Nanobody substitutions against a cyanobacterial AMIN domain-containing protein

The starting design is a 115-residue nanobody that uses all three CDR loops to sit against the strands and neighbouring loops of its target, an AMIN domain-containing protein from unclassified Synechococcales. Every structure here, and every verdict on whether binding rises, falls or holds, comes from computation rather than measurement.

Target: MAITAMQLKRSVVSLLGAGLLGGTLAALPAQANSVASYSFDPVLNQFSFTTDTDVLPTAQLLTGPTRMVIDLPNIRIQSPRNEVQTNKGQLRAIRLGQFQPNMGRIVLEFAPTYQPKLSDLNLRGLTYKQWVLEMPNTGGR

Starting nanobody: QVQLVESGGGLVQAGGSLRLSCAASGFTFSSFGMAWYRQAPGKEREWVAAIYTRGGSTKYADSVKGRFTISRDNAKNTVYLQMNSLKPEDTAVYYCYVAPFGPYWGQGTQVTVSA

Backbone model:
Amino acid sequence: MAITAMQLKRSVVSLLGAGLLGGTLAALPAQANSVASYSFDPVLNQFSFTTDTDVLPTAQLLTGPTRMVIDLPNIRIQSPRNEVQTNKGQLRAIRLGQFQPNMGRIVLEFAPTYQPKLSDLNLRGLTYKQWVLEMPNTGGR
Amino acid sequence: QVQLVESGGGLVQAGGSLRLSCAASGFTFSSFGMAWYRQAPGKEREWVAAIYTRGGSTKYADSVKGRFTISRDNAKNTVYLQMNSLKPEDTAVYYCYVAPFGPYWGQGTQVTVSA
């Protein structure tokens, strides 16, 4: 059995409609500013994501349940329901959603027995579009 | 592009030692954990050991604990597997593994442990 940090990339290009009859041609915004891909590797305890535009994320660790919340300024999540149950390793679920009109959000829900401290978690930018969250191999208990 | 090249495999008698190397390129080596897997003929590929970035923490499969040591040299972009007290059941192709935004495998190196 292969255990993989399986994930489907989400790239969304909206078809822009223009009303040509009886009006001026308006430029519609190009579909961009999204999370282009993400993955989790349960052996390496690594979550990573890419965006199609630059981002400066912030992160916080919350309880009830224990979860890492990554806020993505000026990123739009193109699917209102984007959840993957991992059920392997120390990550229970990955959720993507729109927290505010100009703020995308990734939520990493940890397994109930995995309770890291914020100081054990390291969100590193390799570029402004490529981000890796390191998680300790043990959950602090 | 990510490339992983394993070396150091060979034939060794039971109780012997062998050191595998994996040279890595095409990604920021120090920012990612790395692992070794192995696959014996007719069996599923199985995890052997992992080494993480911070502090060099390590984790091992139960079957190799106390006998194998994973290490890394970030200056040389290389991960190692020191294999001691080898047993015939350690016979397999050994693969280096990294997952910078998705999984990558080396081509493997054969380890054969004779009785």

Numbering runs sequentially along each chain, not by an antibody scheme. In CDR1, F32 rests on target L126 and V132. In CDR2, Y52 and T53 hydrogen-bond to the target's V43 backbone and E134 respectively, and R54 forms a salt bridge with that E134. In CDR3, Y97 hydrogen-bonds to target D41, while F101 lies across target S48, F49, T50, L126, Q130 and V132. Framework W47 leans on target V43.

Each step alters the nanobody and is compared with the reference, the best design so far.

Step 1. What do Y52→F and S57→H do together in CDR2? Y52 bonds to the target's V43 backbone and packs against its L44 and N137, while S57 grazes N137. Prediction: the pair comes out behind, with no dependable placement on the target. Removing the tyrosine hydroxyl may cost an anchor in this setting, but the two effects cannot be separated.

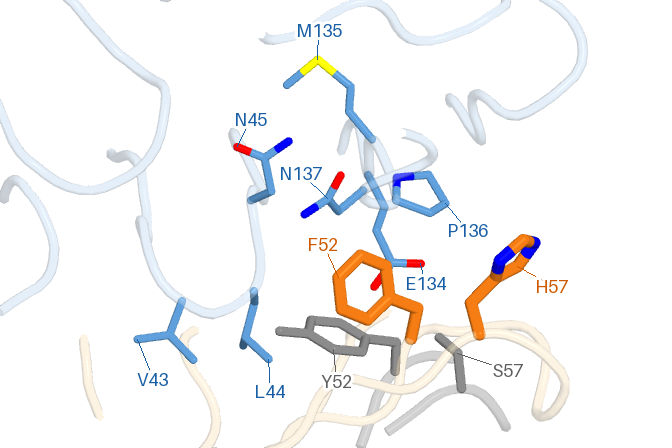
Y52→F and S57→H near target V43, L44 and N137, with old side chains gray, new ones orange and target residues blue. Dashes in these pictures mark polar contacts in a single prediction; the text counts only contacts that most of the models share.

Step 2. What about Y52→F with G55→H in CDR2 and P100→M in CDR3? Unlike Y52, neither G55 nor P100 touches the target steadily. Prediction: the modelled interaction gets weaker, and its geometry is uncertain. The missing hydroxyl is again a suspect, though only one of three.

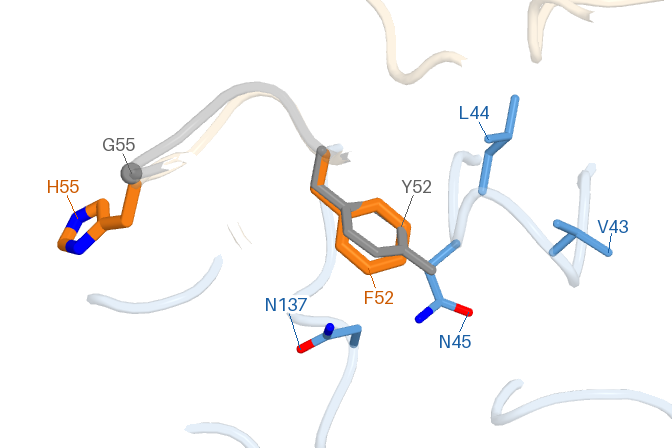
Y52→F and G55→H overlaid on the reference's pose, near target V43, L44, N45 and N137.

Step 3. How does G55→H fare alongside A99→K? G55 has no lasting partner, and A99 in CDR3 packs against target D41. Prediction: this variant comes out ahead and becomes the reference. K99 keeps the D41 contact and adds a backbone hydrogen bond to target Q46, while H55 finds no steady partner. Y52 trades target N137 for N45 and E134, and T53 gains a backbone bond to E134. Lysine plausibly suits the acidic D41, although no salt bridge appears and neither substitution is tested alone.

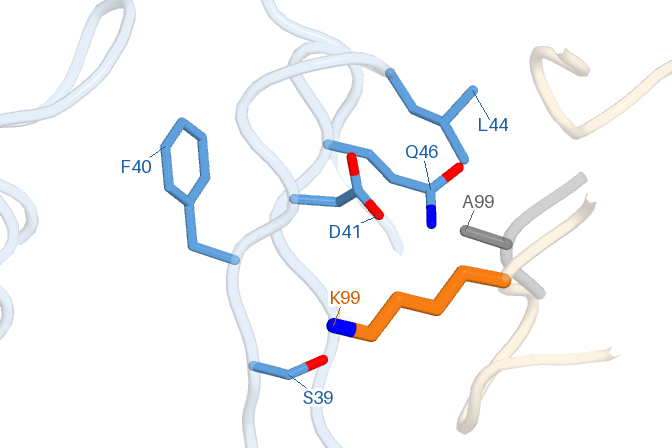
A99→K beside target D41, L44 and Q46.

Step 4. What follows from Y97→K in CDR3? Y97 hydrogen-bonds to target D41 and packs against D41 and L44. Prediction: the modelled interaction gets much weaker, leaving no reliable pose. A positive charge near D41 seems a poor replacement for a ring that both packs and presents a hydroxyl.

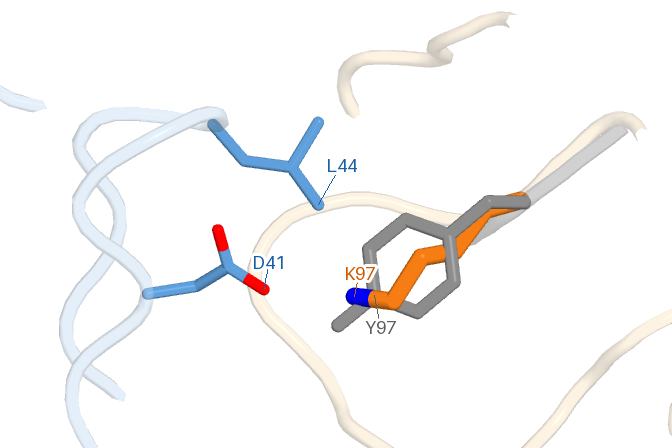
Y97→K superimposed on the reference's pose, with target D41 and L44.

Step 5. What happens with Y52→F, H55→R and S57→H? Y52 bonds to the target's V43 backbone and packs on its L44, N45 and E134; H55 and S57 have no steady contacts. Prediction: the modelled interaction gets stronger, and all three are carried forward. F52 loses the bond but keeps the packing. R55 forms a salt bridge with D120 in a target helix, despite the like charge of target K117 nearby. H57 hydrogen-bonds to D120 and packs on target P136, while T53 and R54 gain bonds to target N122. Two of these substitutions fell behind in step 1, so their value probably depends on context, here R55 and K99.

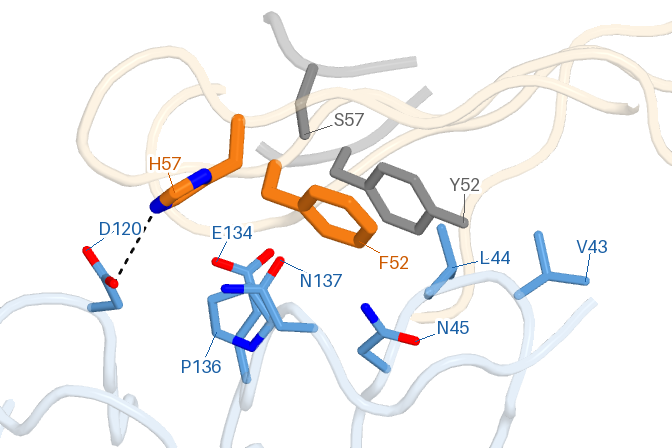
Y52→F and S57→H among target L44, D120, E134 and P136.

Step 6. Where do H57→S, K99→R and P100→D lead? H57 holds target D120 and P136, K99 meets target D41 and Q46, and P100 brushes target S48, L126 and V132. Prediction: the variant falls far behind and cannot be placed with confidence. Serine may not reach D120, and aspartate would put a charge beside a largely nonpolar patch, but the blame cannot be divided.

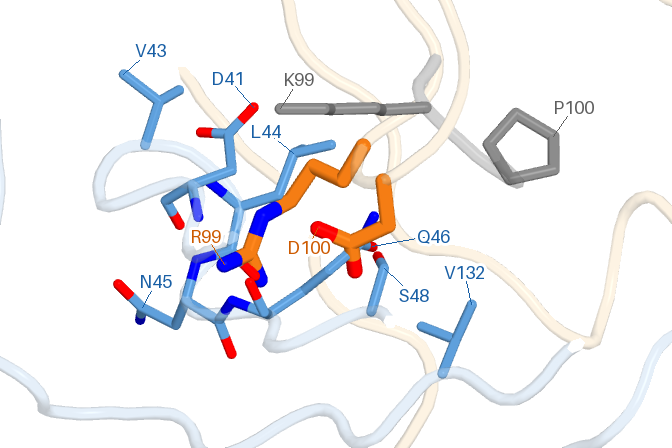
K99→R and P100→D laid onto the reference's pose, near target D41, Q46, S48 and V132.

Step 7. What does Y97→W do? The tyrosine still bonds to target D41 and lies against target L44. Prediction: modelled binding is much weaker, with no trustworthy arrangement. Tryptophan is aromatic but larger and lacks the hydroxyl. Together with step 4, this suggests the site needs tyrosine's particular shape and bonding.

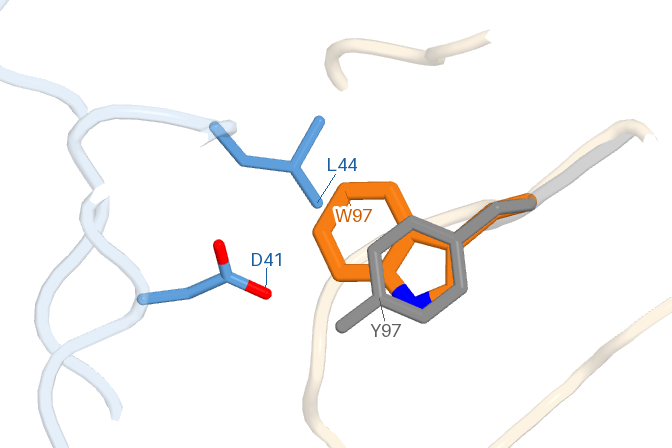
Y97→W overlaid on the reference's pose, beside target D41 and L44.

Step 8. How does K59→R fare in CDR2? K59 hydrogen-bonds to target N45 and the backbone of target P42 and V43, and packs on V43. Prediction: arginine comes out behind. R59 keeps the V43 bond and packs on target N137, but the P42 and N45 bonds disappear. Lysine's compact tip probably fits this loop better than a broad guanidinium group of the same charge.

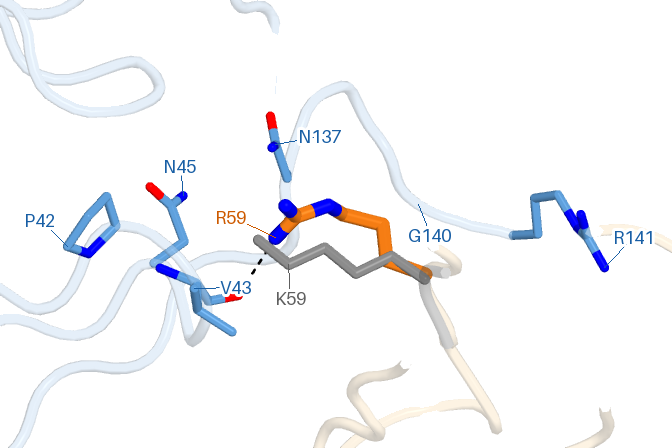
K59→R near target P42, V43, N45 and N137.

Step 9. What comes of F32→H in CDR1 with R55→S? F32 covers target L126 and V132, and R55 pairs with target D120. Prediction: the modelled interaction weakens greatly, and no clear pose emerges. A more polar ring on a hydrophobic patch and the loss of a salt bridge could each contribute.

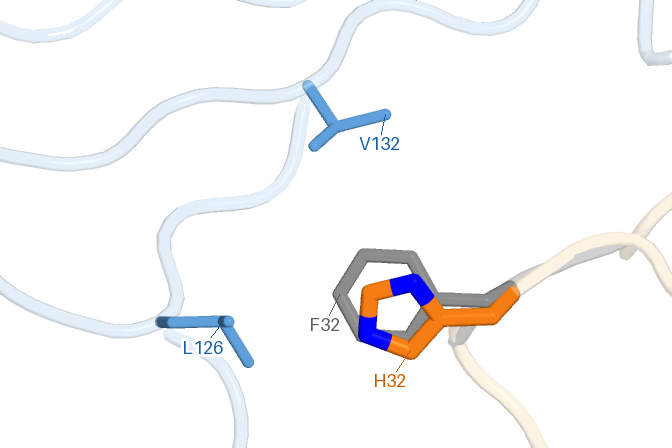
F32→H superimposed on the reference's pose, with target L126 and V132.

Step 10. What does P100→M do alone? P100 only skims target S48, L126 and V132. Prediction: methionine comes out ahead and joins the reference. The M100 backbone hydrogen-bonds to target Q46 and S48, while K99 gives up its Q46 bond and W47 loses a contact with target R141. In CDR1, S31 gains a backbone bond to target N122 and F32 reaches target R124. Proline has no backbone NH, so replacing it probably helps the loop bond to the target's strand. The same substitution was in the weaker variant of step 2, where its companions may have masked it.

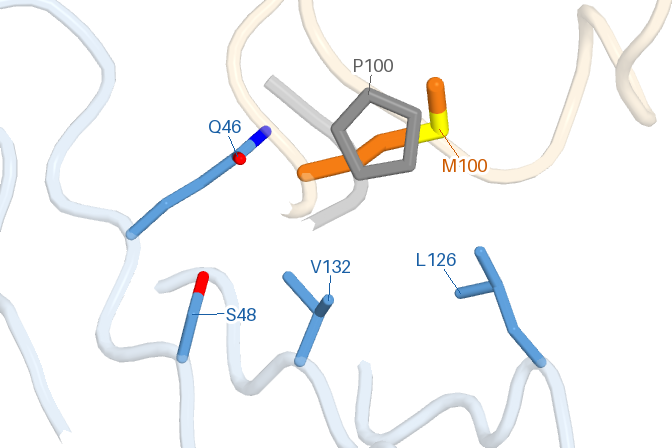
P100→M beside target Q46, S48, L126 and V132.

Step 11. What is the effect of R54→K with F101→V? R54 packs on target D120 and N122 and bonds to N122, close to the like-charged target R124. F101 spreads over the target strands carrying S48 to T50, L126 and Q130 to V132. Prediction: the pair lands far behind, without a credible pose. Valine is probably too small to cover that surface, though the lysine may also matter.

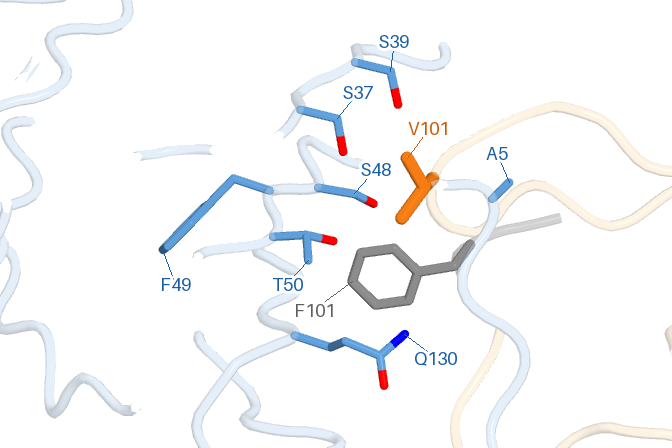
F101→V near target S48, F49, T50 and Q130.

Step 12. What happens with R55→T alone? R55 packs on target D120 and forms a salt bridge with it, near target K117. Prediction: the modelled interaction gets weaker. T55 still touches D120 but cannot pair with its charge. T53 loses its bond to target N122 and its packing on target E134, while H57 and K99 gain bonds to target T138 and S39 respectively. The salt bridge appears to outweigh any repulsion from K117.

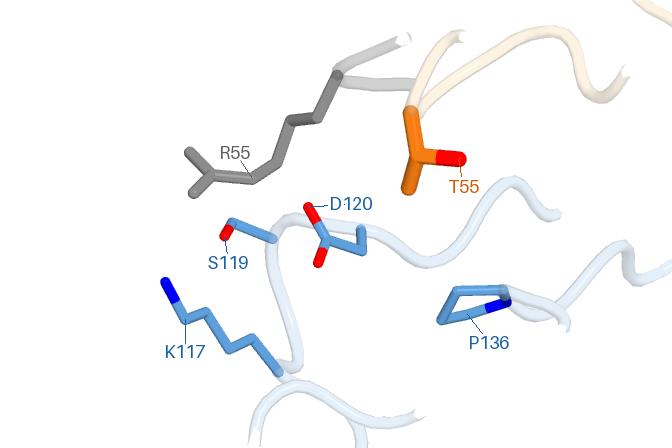
R55→T near target K117, S119 and D120.

Step 13. How do G33→N in CDR1 and A50→M and T53→V in CDR2 fare? The G33 backbone bonds to target E134, A50 lightly touches target V43 and L44, and T53 bonds to target N122 and E134. Prediction: the trio trails by a wide margin, and its placement is unresolved. Valine lacks threonine's hydrogen-bonding hydroxyl, and the two larger side chains may crowd the interface.

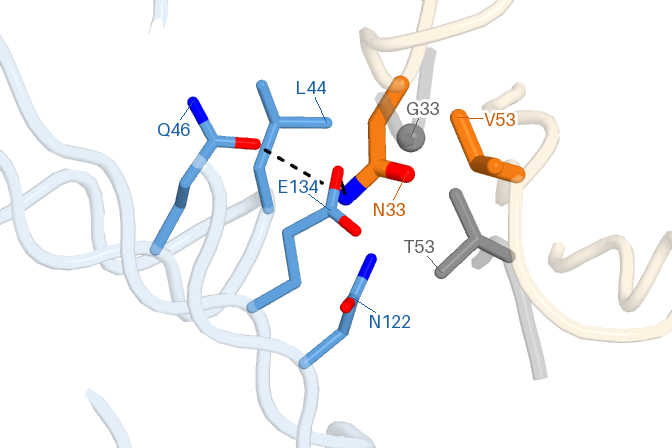
G33→N and T53→V among target L44, Q46, N122 and E134.

Step 14. What if R55→T is paired with H57→N? Both original residues engage target D120, and H57 also rests on target P136. Prediction: this design comes out behind. Neither new residue keeps a steady contact, and K59 loses its bond to target P42, although K99 gains one to target S39. Shorter side chains seem unable to hold D120, but R55→T is unfavorable alone, so asparagine's share is unclear.

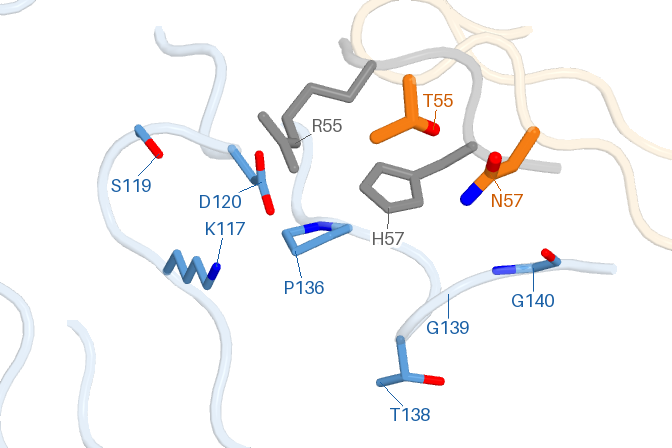
H57→N and R55→T near target K117, D120 and P136.

Step 15. What results from F52→I, R54→L and K99→H? F52 now packs on target L44, E134, P136 and N137, R54 bonds to target N122, and K99 lies against target D41. Prediction: the modelled interaction is far weaker, with no convincing geometry. Losing a broad ring, a hydrogen-bonding side chain and a dependable positive charge at once leaves several possible causes.

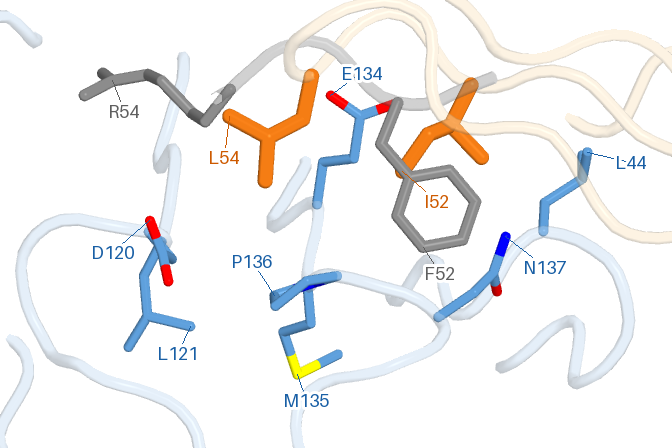
F52→I and R54→L near target L44, D120, E134 and P136.

Step 16. What about S31→E, F52→V and K59→L? S31 touches target N122 and R124, F52 lies between target L44 and P136, and K59 bonds to the backbone of target P42 and V43. Prediction: the combination comes out far behind. E31 gains a salt bridge with R124, but V52 makes only glancing contacts, L59 merely packs on target N137, and T53 loses its bonds to target N122 and E134. One new charge pair apparently cannot offset a loosened CDR2.

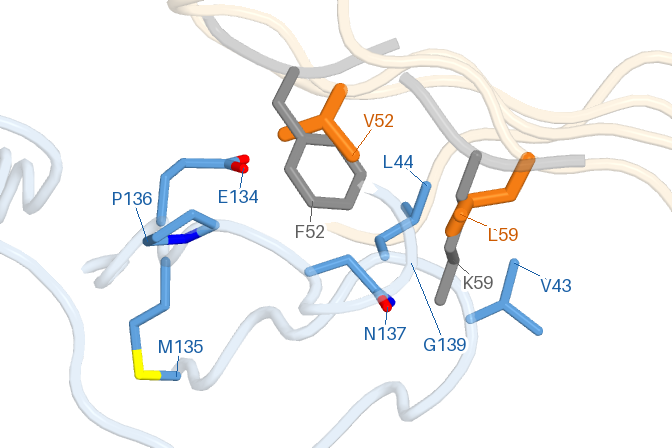
F52→V and K59→L among target V43, L44, E134 and N137.

Step 17. What do F32→R, G33→V and Y97→L bring? F32 packs on target R124, L126 and V132, G33 bonds to target E134, and Y97 holds target D41 and L44. Prediction: modelled binding drops sharply, and no pose is well supported. Arginine could repel R124, valine could crowd the backbone bond, and leucine cannot hydrogen-bond through its side chain; any of these might be responsible.

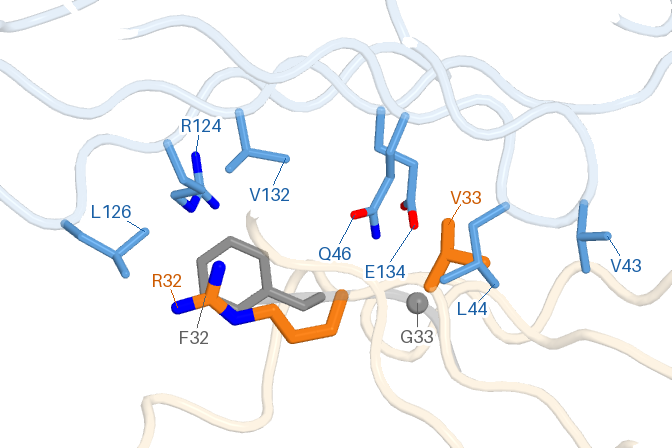
F32→R and G33→V laid onto the reference's pose, near target R124, L126, V132 and E134.

Step 18. How do F52→W, T53→Y and V98→I turn out? F52 and T53 both press on target E134, with T53 also bonding to it and to target N122; V98 in CDR3 has no steady contact. Prediction: the variant finishes far behind, with its position on the target in doubt. Two bulkier neighbours may overfill the space around E134, though this is inference alone.

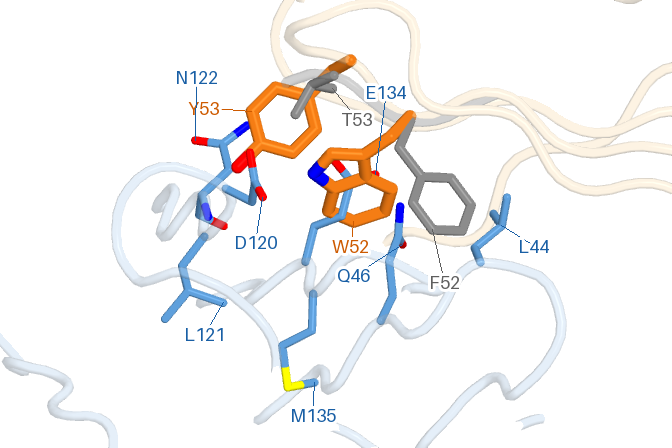
F52→W and T53→Y overlaid on the reference's pose, near target L44, N122 and E134.

The best design overall is the one from step 10, carrying Y52→F, G55→R, S57→H, A99→K and P100→M. It comes out far ahead of the start in the prediction, with a confidently modelled interface.

Final nanobody: QVQLVESGGGLVQAGGSLRLSCAASGFTFSSFGMAWYRQAPGKEREWVAAIFTRRGHTKYADSVKGRFTISRDNAKNTVYLQMNSLKPEDTAVYYCYVKMFGPYWGQGTQVTVSA

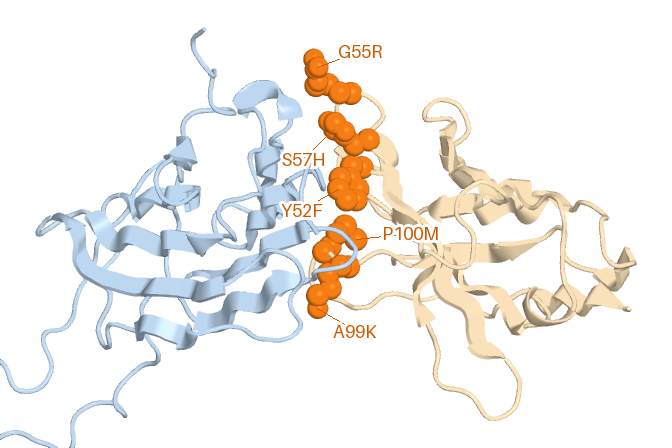
The whole final complex, with the target pale blue, the nanobody pale orange and side chains that differ from the start as orange spheres.

What does this target want from a binder? Single substitutions give the firmest guidance. The predictions favor tyrosine at nanobody position 97 against target D41 and L44, lysine at 59 for the target's P42–V43 backbone, and arginine at 55 to pair with target D120. At 100 they favor methionine over proline, probably because it frees the backbone to bond with target Q46 and S48.

Evidence from combined substitutions is less certain. It favors phenylalanine at nanobody positions 32 and 101 over the target's L126–V132 patch, and at 52 once R55, H57 and K99 are present. It also supports glycine at 33, threonine at 53 and arginine at 54 around target N122 and E134, histidine at 57 beside target D120, and lysine at 99 beside target D41.

The predictions argue against shrinking those aromatic side chains or making them polar, adding bulk around target E134, and stripping out the groups that bond to target D41, D120 or N122. Even similar-looking replacements, such as Y97→W and K59→R, weaken the modelled interaction.